# Shaping a minibinder against a cyanobacterial ASCH domain

How does a small helical protein grip a surface made largely of loops, where arginines and lysines lie among hydrophobic side chains and exposed backbone? That is the problem posed by this site on an ASCH domain-containing protein from Cyanophyceae.

Target sequence: MSSILLSIRPEYAKKIFNCTKTVELRRVRPRLLNEGDLVVMYVSSPEKAVLGSFKVDSIVEKPIGKLWDEVEKIAGISNEEFYDYYKGIKVGVGIFLKDIRRFTQPVELHRLRNKLPDLKPPQSFRYLTDRQFNTVNSLGER

Starting 64-residue minibinder: NEEEELARKFKKFYKRVKGMSFEKAVELLKKEFAPWYVEELKDILSAAYDNNLSEEQVPDFFFP

Structure prediction before any mutation:
Amino acid sequence: MSSILLSIRPEYAKKIFNCTKTVELRRVRPRLLNEGDLVVMYVSSPEKAVLGSFKVDSIVEKPIGKLWDEVEKIAGISNEEFYDYYKGIKVGVGIFLKDIRRFTQPVELHRLRNKLPDLKPPQSFRYLTDRQFNTVNSLGER
Amino acid sequence: NEEEELARKFKKFYKRVKGMSFEKAVELLKKEFAPWYVEELKDILSAAYDNNLSEEQVPDFFFP
Repeated sequence: MSSILLSIRPEYAKKIFNCTKTVELRRVRPRLLNEGDLVVMYVSSPEKAVLGSFKVDSIVEKPIGKLWDEVEKIAGISNEEFYDYYKGIKVGVGIFLKDIRRFTQPVELHRLRNKLPDLKPPQSFRYLTDRQFNTVNSLGER
Repeated sequence: NEEEELARKFKKFYKRVKGMSFEKAVELLKKEFAPWYVEELKDILSAAYDNNLSEEQVPDFFFP
């Protein structure tokens, strides 16, 4: 079992928490991440905080056109934004979300750094040890 | 910053290994990069091979 700290822009995190976006789109597949694994979401500037988590429902890797056909209604982006994102790329990655949870206490960057000084929020994603994941989850819950 | 420096180092690395098998490139990756980056870099490398990227496209794969 694996877990990641996943960086997401505030506009897309908002759509995830209101459940209008139920797939996250990426260029790189986290190879150690599998169905049922847990993801903590670092919401980038101006939020700069881990705001919640989700479970991986499934992960797909598909040719761009087939990926759009599957996710257009749930990806929270326009057709133009989608094709701009994947310009020059043959295969896209869809991480389907379930069990989306908002933390009772946002884990701001200073709280994260205080408890886990060696963990820096990634530009895209970073694998967490079990200890790192449990610490982030504990800081966000109770 | 550190991730921008990592992306530049990886771009040069990718330019050298692009024609090699993925397995050989991973072997070299493990020798040339810090252990704590290896799994994420393997994922980027896999995506780069699957998409047959030029080295100029590779830095974009360090961002969401």

All structures and binding effects here come from calculation, not experiment. Each mutant is made from and compared with the incumbent, the best design so far. Substitutions are always in the binder.

## N51V

Binder N51, in helix 3, hydrogen-bonds to the backbone of target K90 and V91. What happens with valine there?

Prediction: The mutant ranks far lower, and no reliable binding arrangement emerges. Valine's side chain cannot form those hydrogen bonds, which may explain the loss.

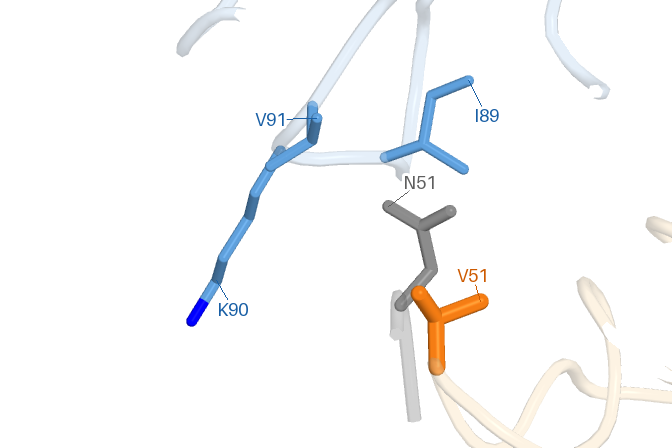
N51V beside target I89, K90 and V91, with the old side chain gray, the new one orange and target residues blue. Here and below, any dashes link polar atoms that lie close in one sampled model; the text follows the consensus of the predictions, so the two can differ.

## N1G

The binder's first residue, N1, only grazes target Q123. How does glycine compare?

Prediction: Glycine is computed to be unfavorable, and the binder's placement becomes uncertain. So faint a contact does not explain the result.

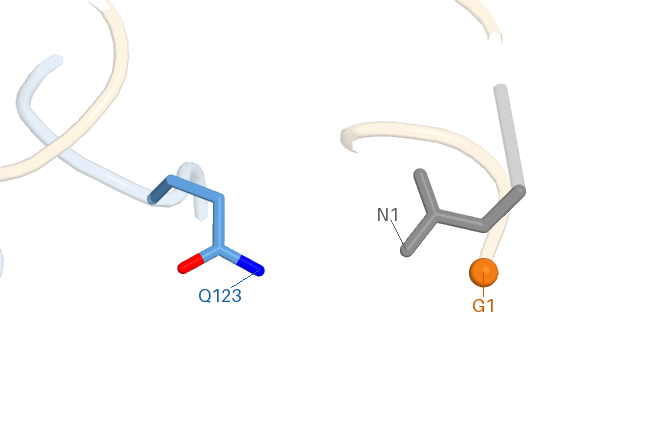
N1G with target Q123.

## W36E and D60K

Binder W36, in helix 3, has no lasting target contact, while D60, in helix 4, hydrogen-bonds through its backbone to target R27. What if they become glutamate and lysine?

Prediction: The pair is expected to enhance affinity greatly, and this mutant becomes the incumbent. E36 also lacks a consistent partner, but K60 keeps the backbone bond and lies against target R27 and I89. Lysine's long carbon chain plausibly supplies useful packing, although this mutant cannot separate the two substitutions.

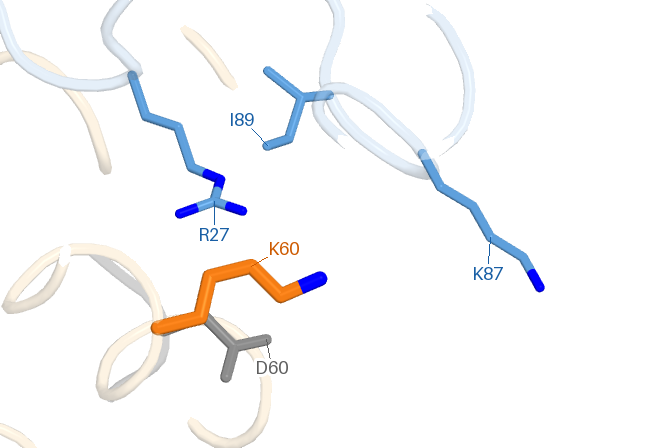
D60K with target R27, K87 and I89.

## E3W

Binder E3, in helix 1, rests against target Q123, bonds to its backbone and forms a salt bridge with target R126. What does tryptophan do here?

Prediction: It is predicted to be tolerated, with no clear gain, so E3 stays. W3 contacts target P122, Q123 and R126, while binder E36 and Y37 also pick up contacts with that arginine. The added contacts may offset the lost polar bonds.

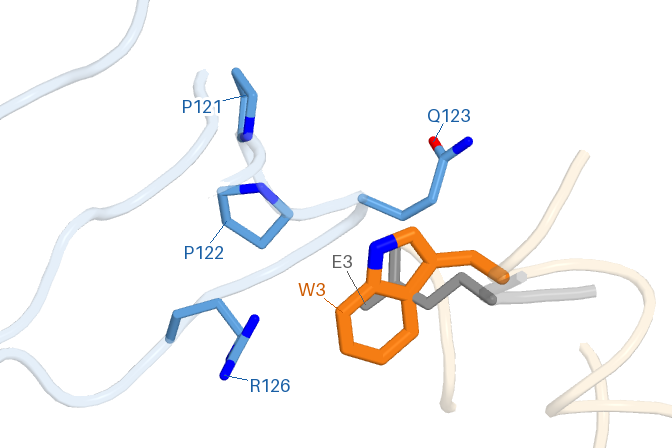
E3W with target P121, P122, Q123 and R126.

## P64L

The binder ends in a loop, with P64 against target Q123 and S124. How does leucine fare there?

Prediction: Leucine is strongly disfavored by the calculation, which yields no dependable complex. Proline's compact, rigid ring may hold the tail in a shape that suits the target.

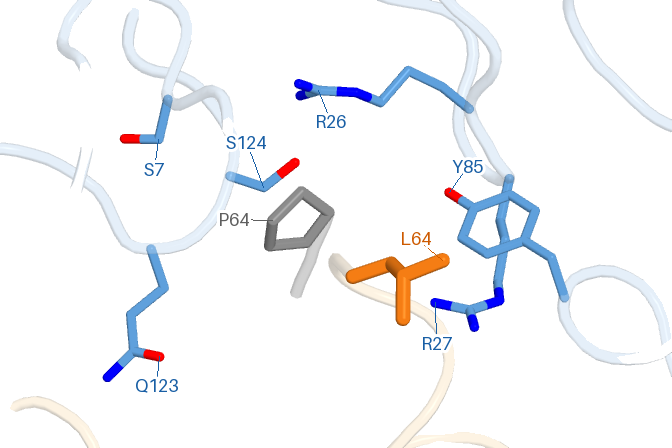
P64L laid onto the earlier design's pose, with target S7, R26, R27, Y85, Q123 and S124.

## D43Y and F61Q

Binder D43, in helix 3, nestles among target P30, R31, F125 and Y127, hydrogen-bonding to the R31 backbone and to Y127. Binder F61, in helix 4, covers target R27, V28 and I89. What follows when they become tyrosine and glutamine?

Prediction: The pair is predicted to be severely damaging, leaving no trustworthy pose. Tyrosine may be too bulky for the aspartate's niche, and glutamine gives up a hydrophobic ring. Either could be responsible.

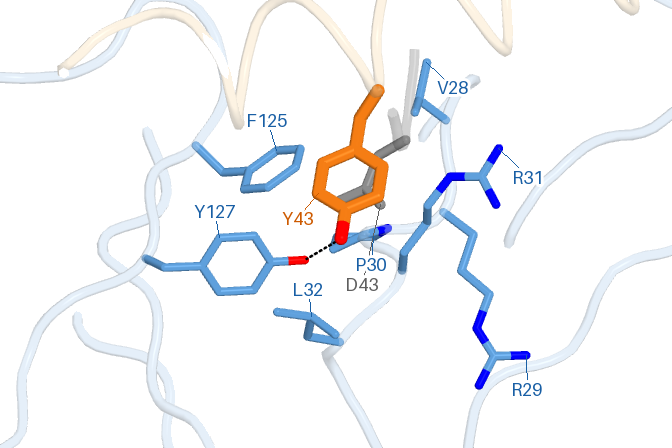
D43Y with target V28, R29, P30, R31, L32, F125 and Y127.

## N52D

Binder N52, in the loop after helix 3, just brushes target K90. Does a negative charge here matter?

Prediction: The mutant ranks about level with the incumbent and is not kept. D52 remains at the fringe of target K90, apparently too loosely engaged for the opposite charges to help.

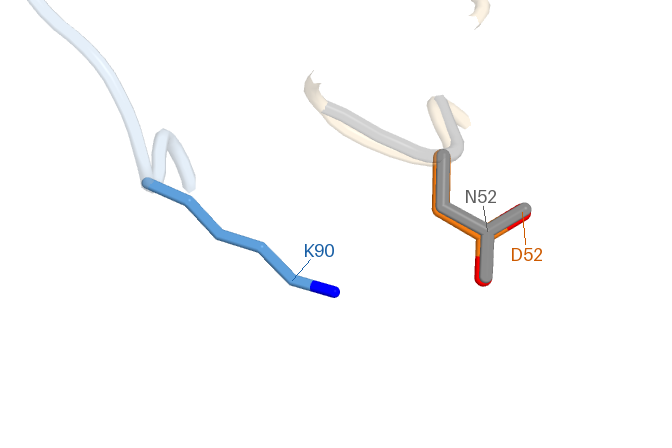
N52D with target K90.

## E39Y and D43M

In helix 3, binder E39 leans on target L32 and Y127, while binder D43 bonds to target R31 and Y127. How do tyrosine and methionine compare?

Prediction: Together they are expected to reduce affinity sharply, and the binder cannot be placed with confidence. Methionine cannot reproduce the aspartate's hydrogen bonds, a likely cause, though E39Y may contribute.

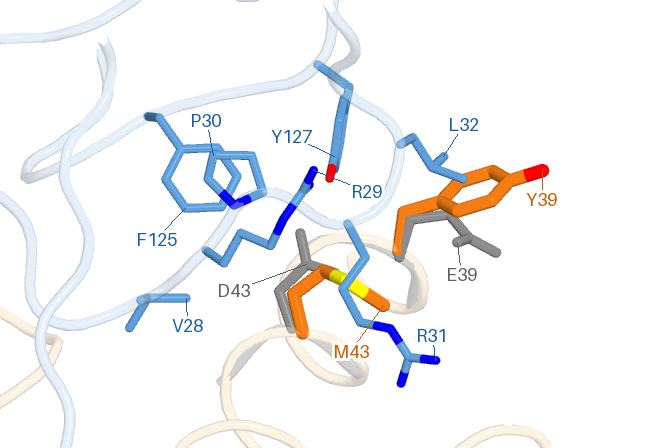
D43M and E39Y laid onto the earlier design's pose, with target V28, R29, P30, R31, L32, F125 and Y127.

## D50L

Binder D50, in helix 3, pairs with target R31 in the starting design, and in the incumbent sits near target E61 without that salt bridge. What is the effect of leucine?

Prediction: Leucine is computed to be favorable and is carried forward. L50 settles against target V91. The substitution probably both relieves repulsion between two acids and adds a hydrophobic contact.

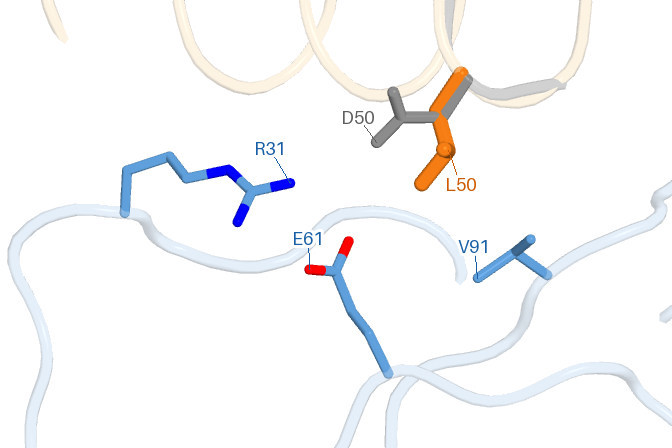
D50L with target R31, E61 and V91.

## K60N

Binder K60 now lies along target R27 and I89, with hydrogen bonds to target R27 and the K87 backbone. What changes with asparagine?

Prediction: This mutant ranks lower, so lysine stays. N60 retains only its backbone bond to target R27, just like the original aspartate. Both short residues miss the packing, suggesting that lysine's reach, and perhaps its charge, matters.

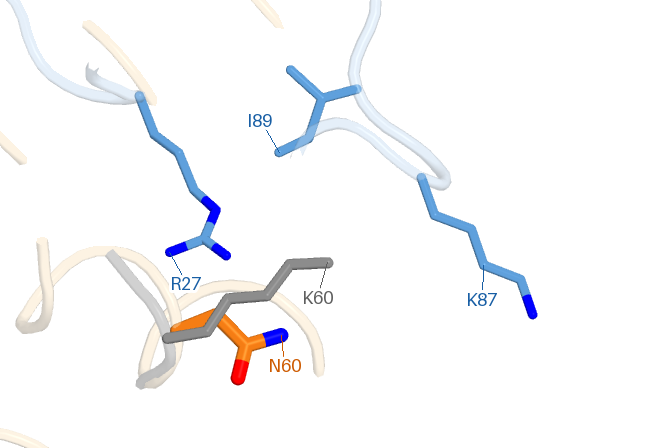
K60N with target R27, K87 and I89.

## E40Q

Binder E40, in helix 3, spans target F125, R126 and Y127, with a salt bridge to the arginine and a hydrogen bond to the tyrosine's backbone. How does neutral glutamine fare?

Prediction: It is disfavored by the calculation and set aside. Q40 touches target F125 and hydrogen-bonds to its backbone and to target R126. These bonds seem not to repay the loss of the salt bridge and of contact with target Y127.

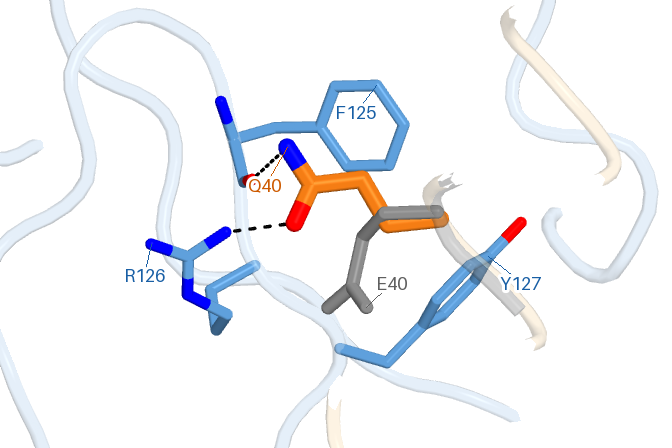
E40Q with target F125, R126 and Y127.

## E2Y and D43W

Binder E2, in helix 1, forms a salt bridge with target K120, and binder D43 links target R31 and Y127. What if they become tyrosine and tryptophan?

Prediction: The combination is computed to be highly unfavorable, with no convincing docked structure. Every mutant that replaces D43 with something larger shares this result, which points to that position, although each carries a second substitution.

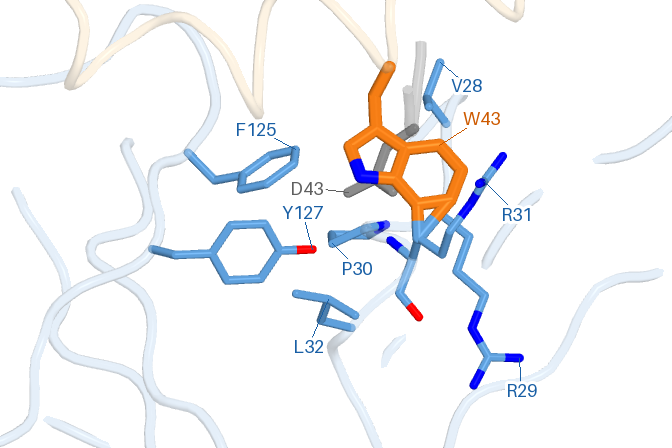
D43W with target V28, R29, P30, R31, L32, F125 and Y127.

## F61L and F63L

Binder F61 contacts target R27, V28 and I89. In the binder's tail, F63 touches target Q123 and bonds through its backbone to target R27. What do two leucines do?

Prediction: The pair is predicted to be advantageous, giving a new incumbent. L61 still meets target R27 and V28, whereas L63 only skims the surface. Binder L53 now contacts target I89 and the binder's P64 backbone bonds to target Y85, while binder S46 loses its bond to target R31. Smaller side chains may let this end of the binder reseat, but neither substitution can be credited alone.

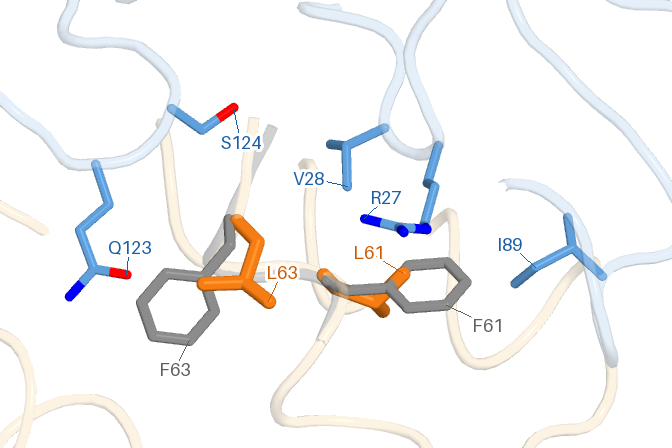
F61L and F63L with target R27, V28, I89, Q123 and S124.

## E40W

Binder E40 still lies across target F125, R126 and Y127, with its salt bridge and backbone contact. How does tryptophan compare?

Prediction: The ranking is essentially unchanged, and E40 is retained. W40 covers all three residues and bonds to the target F125 backbone, while binder E3 takes up a salt bridge with target R126. Broad packing and that replacement bridge may provide the compensation that glutamine lacks.

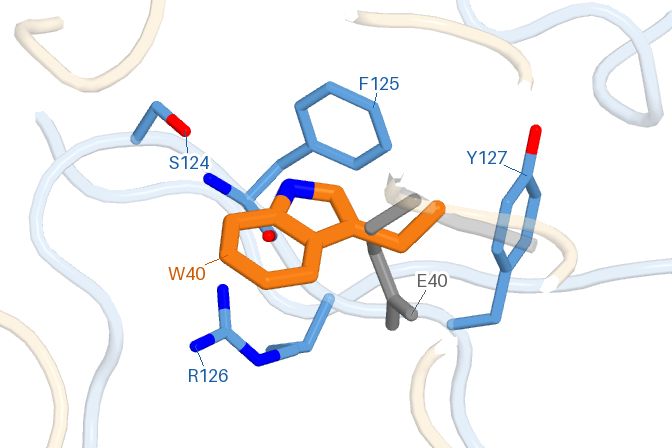
E40W with target S124, F125, R126 and Y127.

## E3Q

In the incumbent, binder E3 touches target P122 and Q123 and bonds to the latter's backbone. What does removing its charge do?

Prediction: Glutamine is computed to be about neutral and is not adopted. Q3 keeps only the packing against target Q123, and binder S46 regains its bond to target R31. As with tryptophan, the charge here appears dispensable.

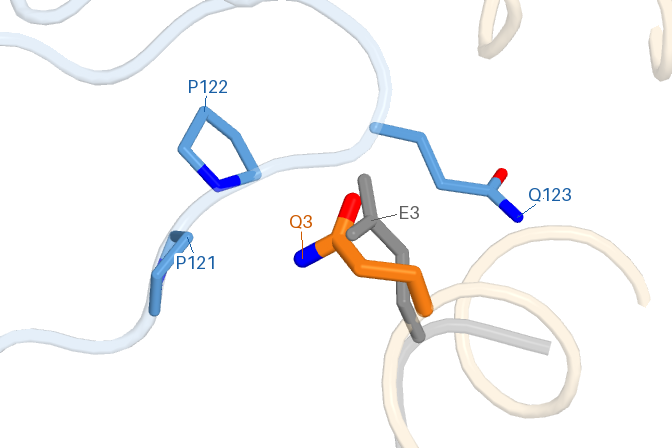
E3Q with target P121, P122 and Q123.

## E39D and N51F

Binder E39 rests on target L32 and Y127. Binder N51 touches target I89 and bonds to the backbone of target K90 and V91. What happens with aspartate and phenylalanine?

Prediction: The pair is expected to reduce affinity, so the incumbent stands. D39 keeps both neighbors, and F51 contacts target I89 and V91 without the hydrogen bonds. Elsewhere, binder E3 gains a salt bridge with target R126, but the bridge to target K120 and bonds to the target backbone at Q123 and Y127 disappear. Given the N51V result, losing asparagine is the likelier cause, though E39D is not tested alone.

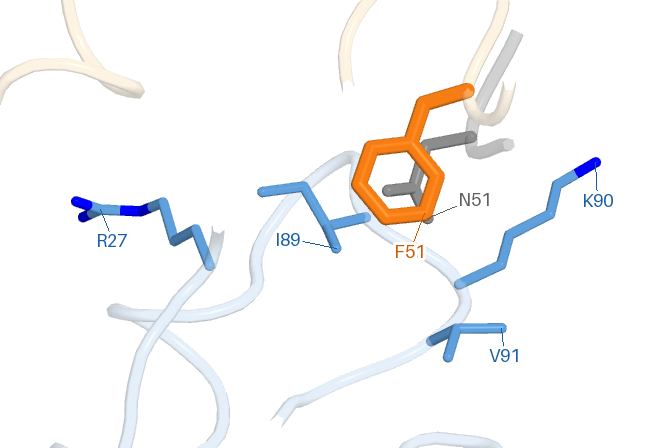
N51F with target R27, I89, K90 and V91.

## What does this target want from a binder?

The best design of the series carries W36E, D50L, D60K, F61L and F63L. It ranks far higher than the start, and its interface is predicted with confidence.

Its sequence: NEEEELARKFKKFYKRVKGMSFEKAVELLKKEFAPEYVEELKDILSAAYLNNLSEEQVPKLFLP

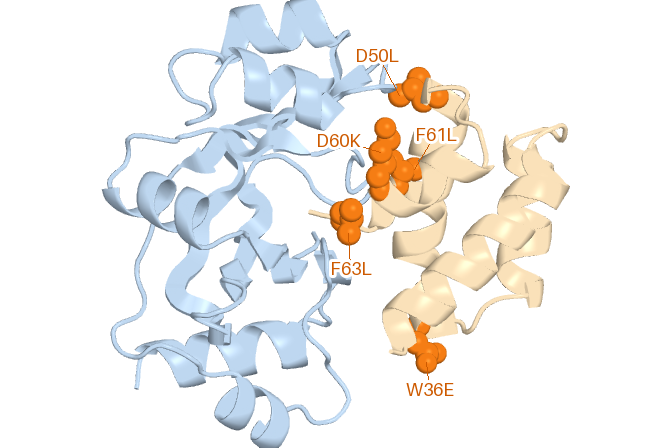
The final complex, with the target pale blue, the binder pale orange and side chains that differ from the start as orange spheres.

The predictions favor small polar side chains in helix 3 that bond to exposed target backbone: D43 for target R31, and N51 for target K90 and V91. Binder position 40 does best spanning target F125 through Y127, as glutamate and tryptophan both do.

Around these anchors, they favor aliphatic packing: L50 on target V91, the long K60 on target R27 and I89, and I44, A47 and L61 on target V28, with L61 tested only alongside L63. Binder positions 3 and 52 accept the alternatives tried.

The calculations argue against larger residues at binder position 43, hydrophobic ones at 51, glutamine at 40, a short side chain at 60 and an acid at 50 near target E61. At the binder's ends, they prefer N1 to glycine and, strongly, P64 to leucine.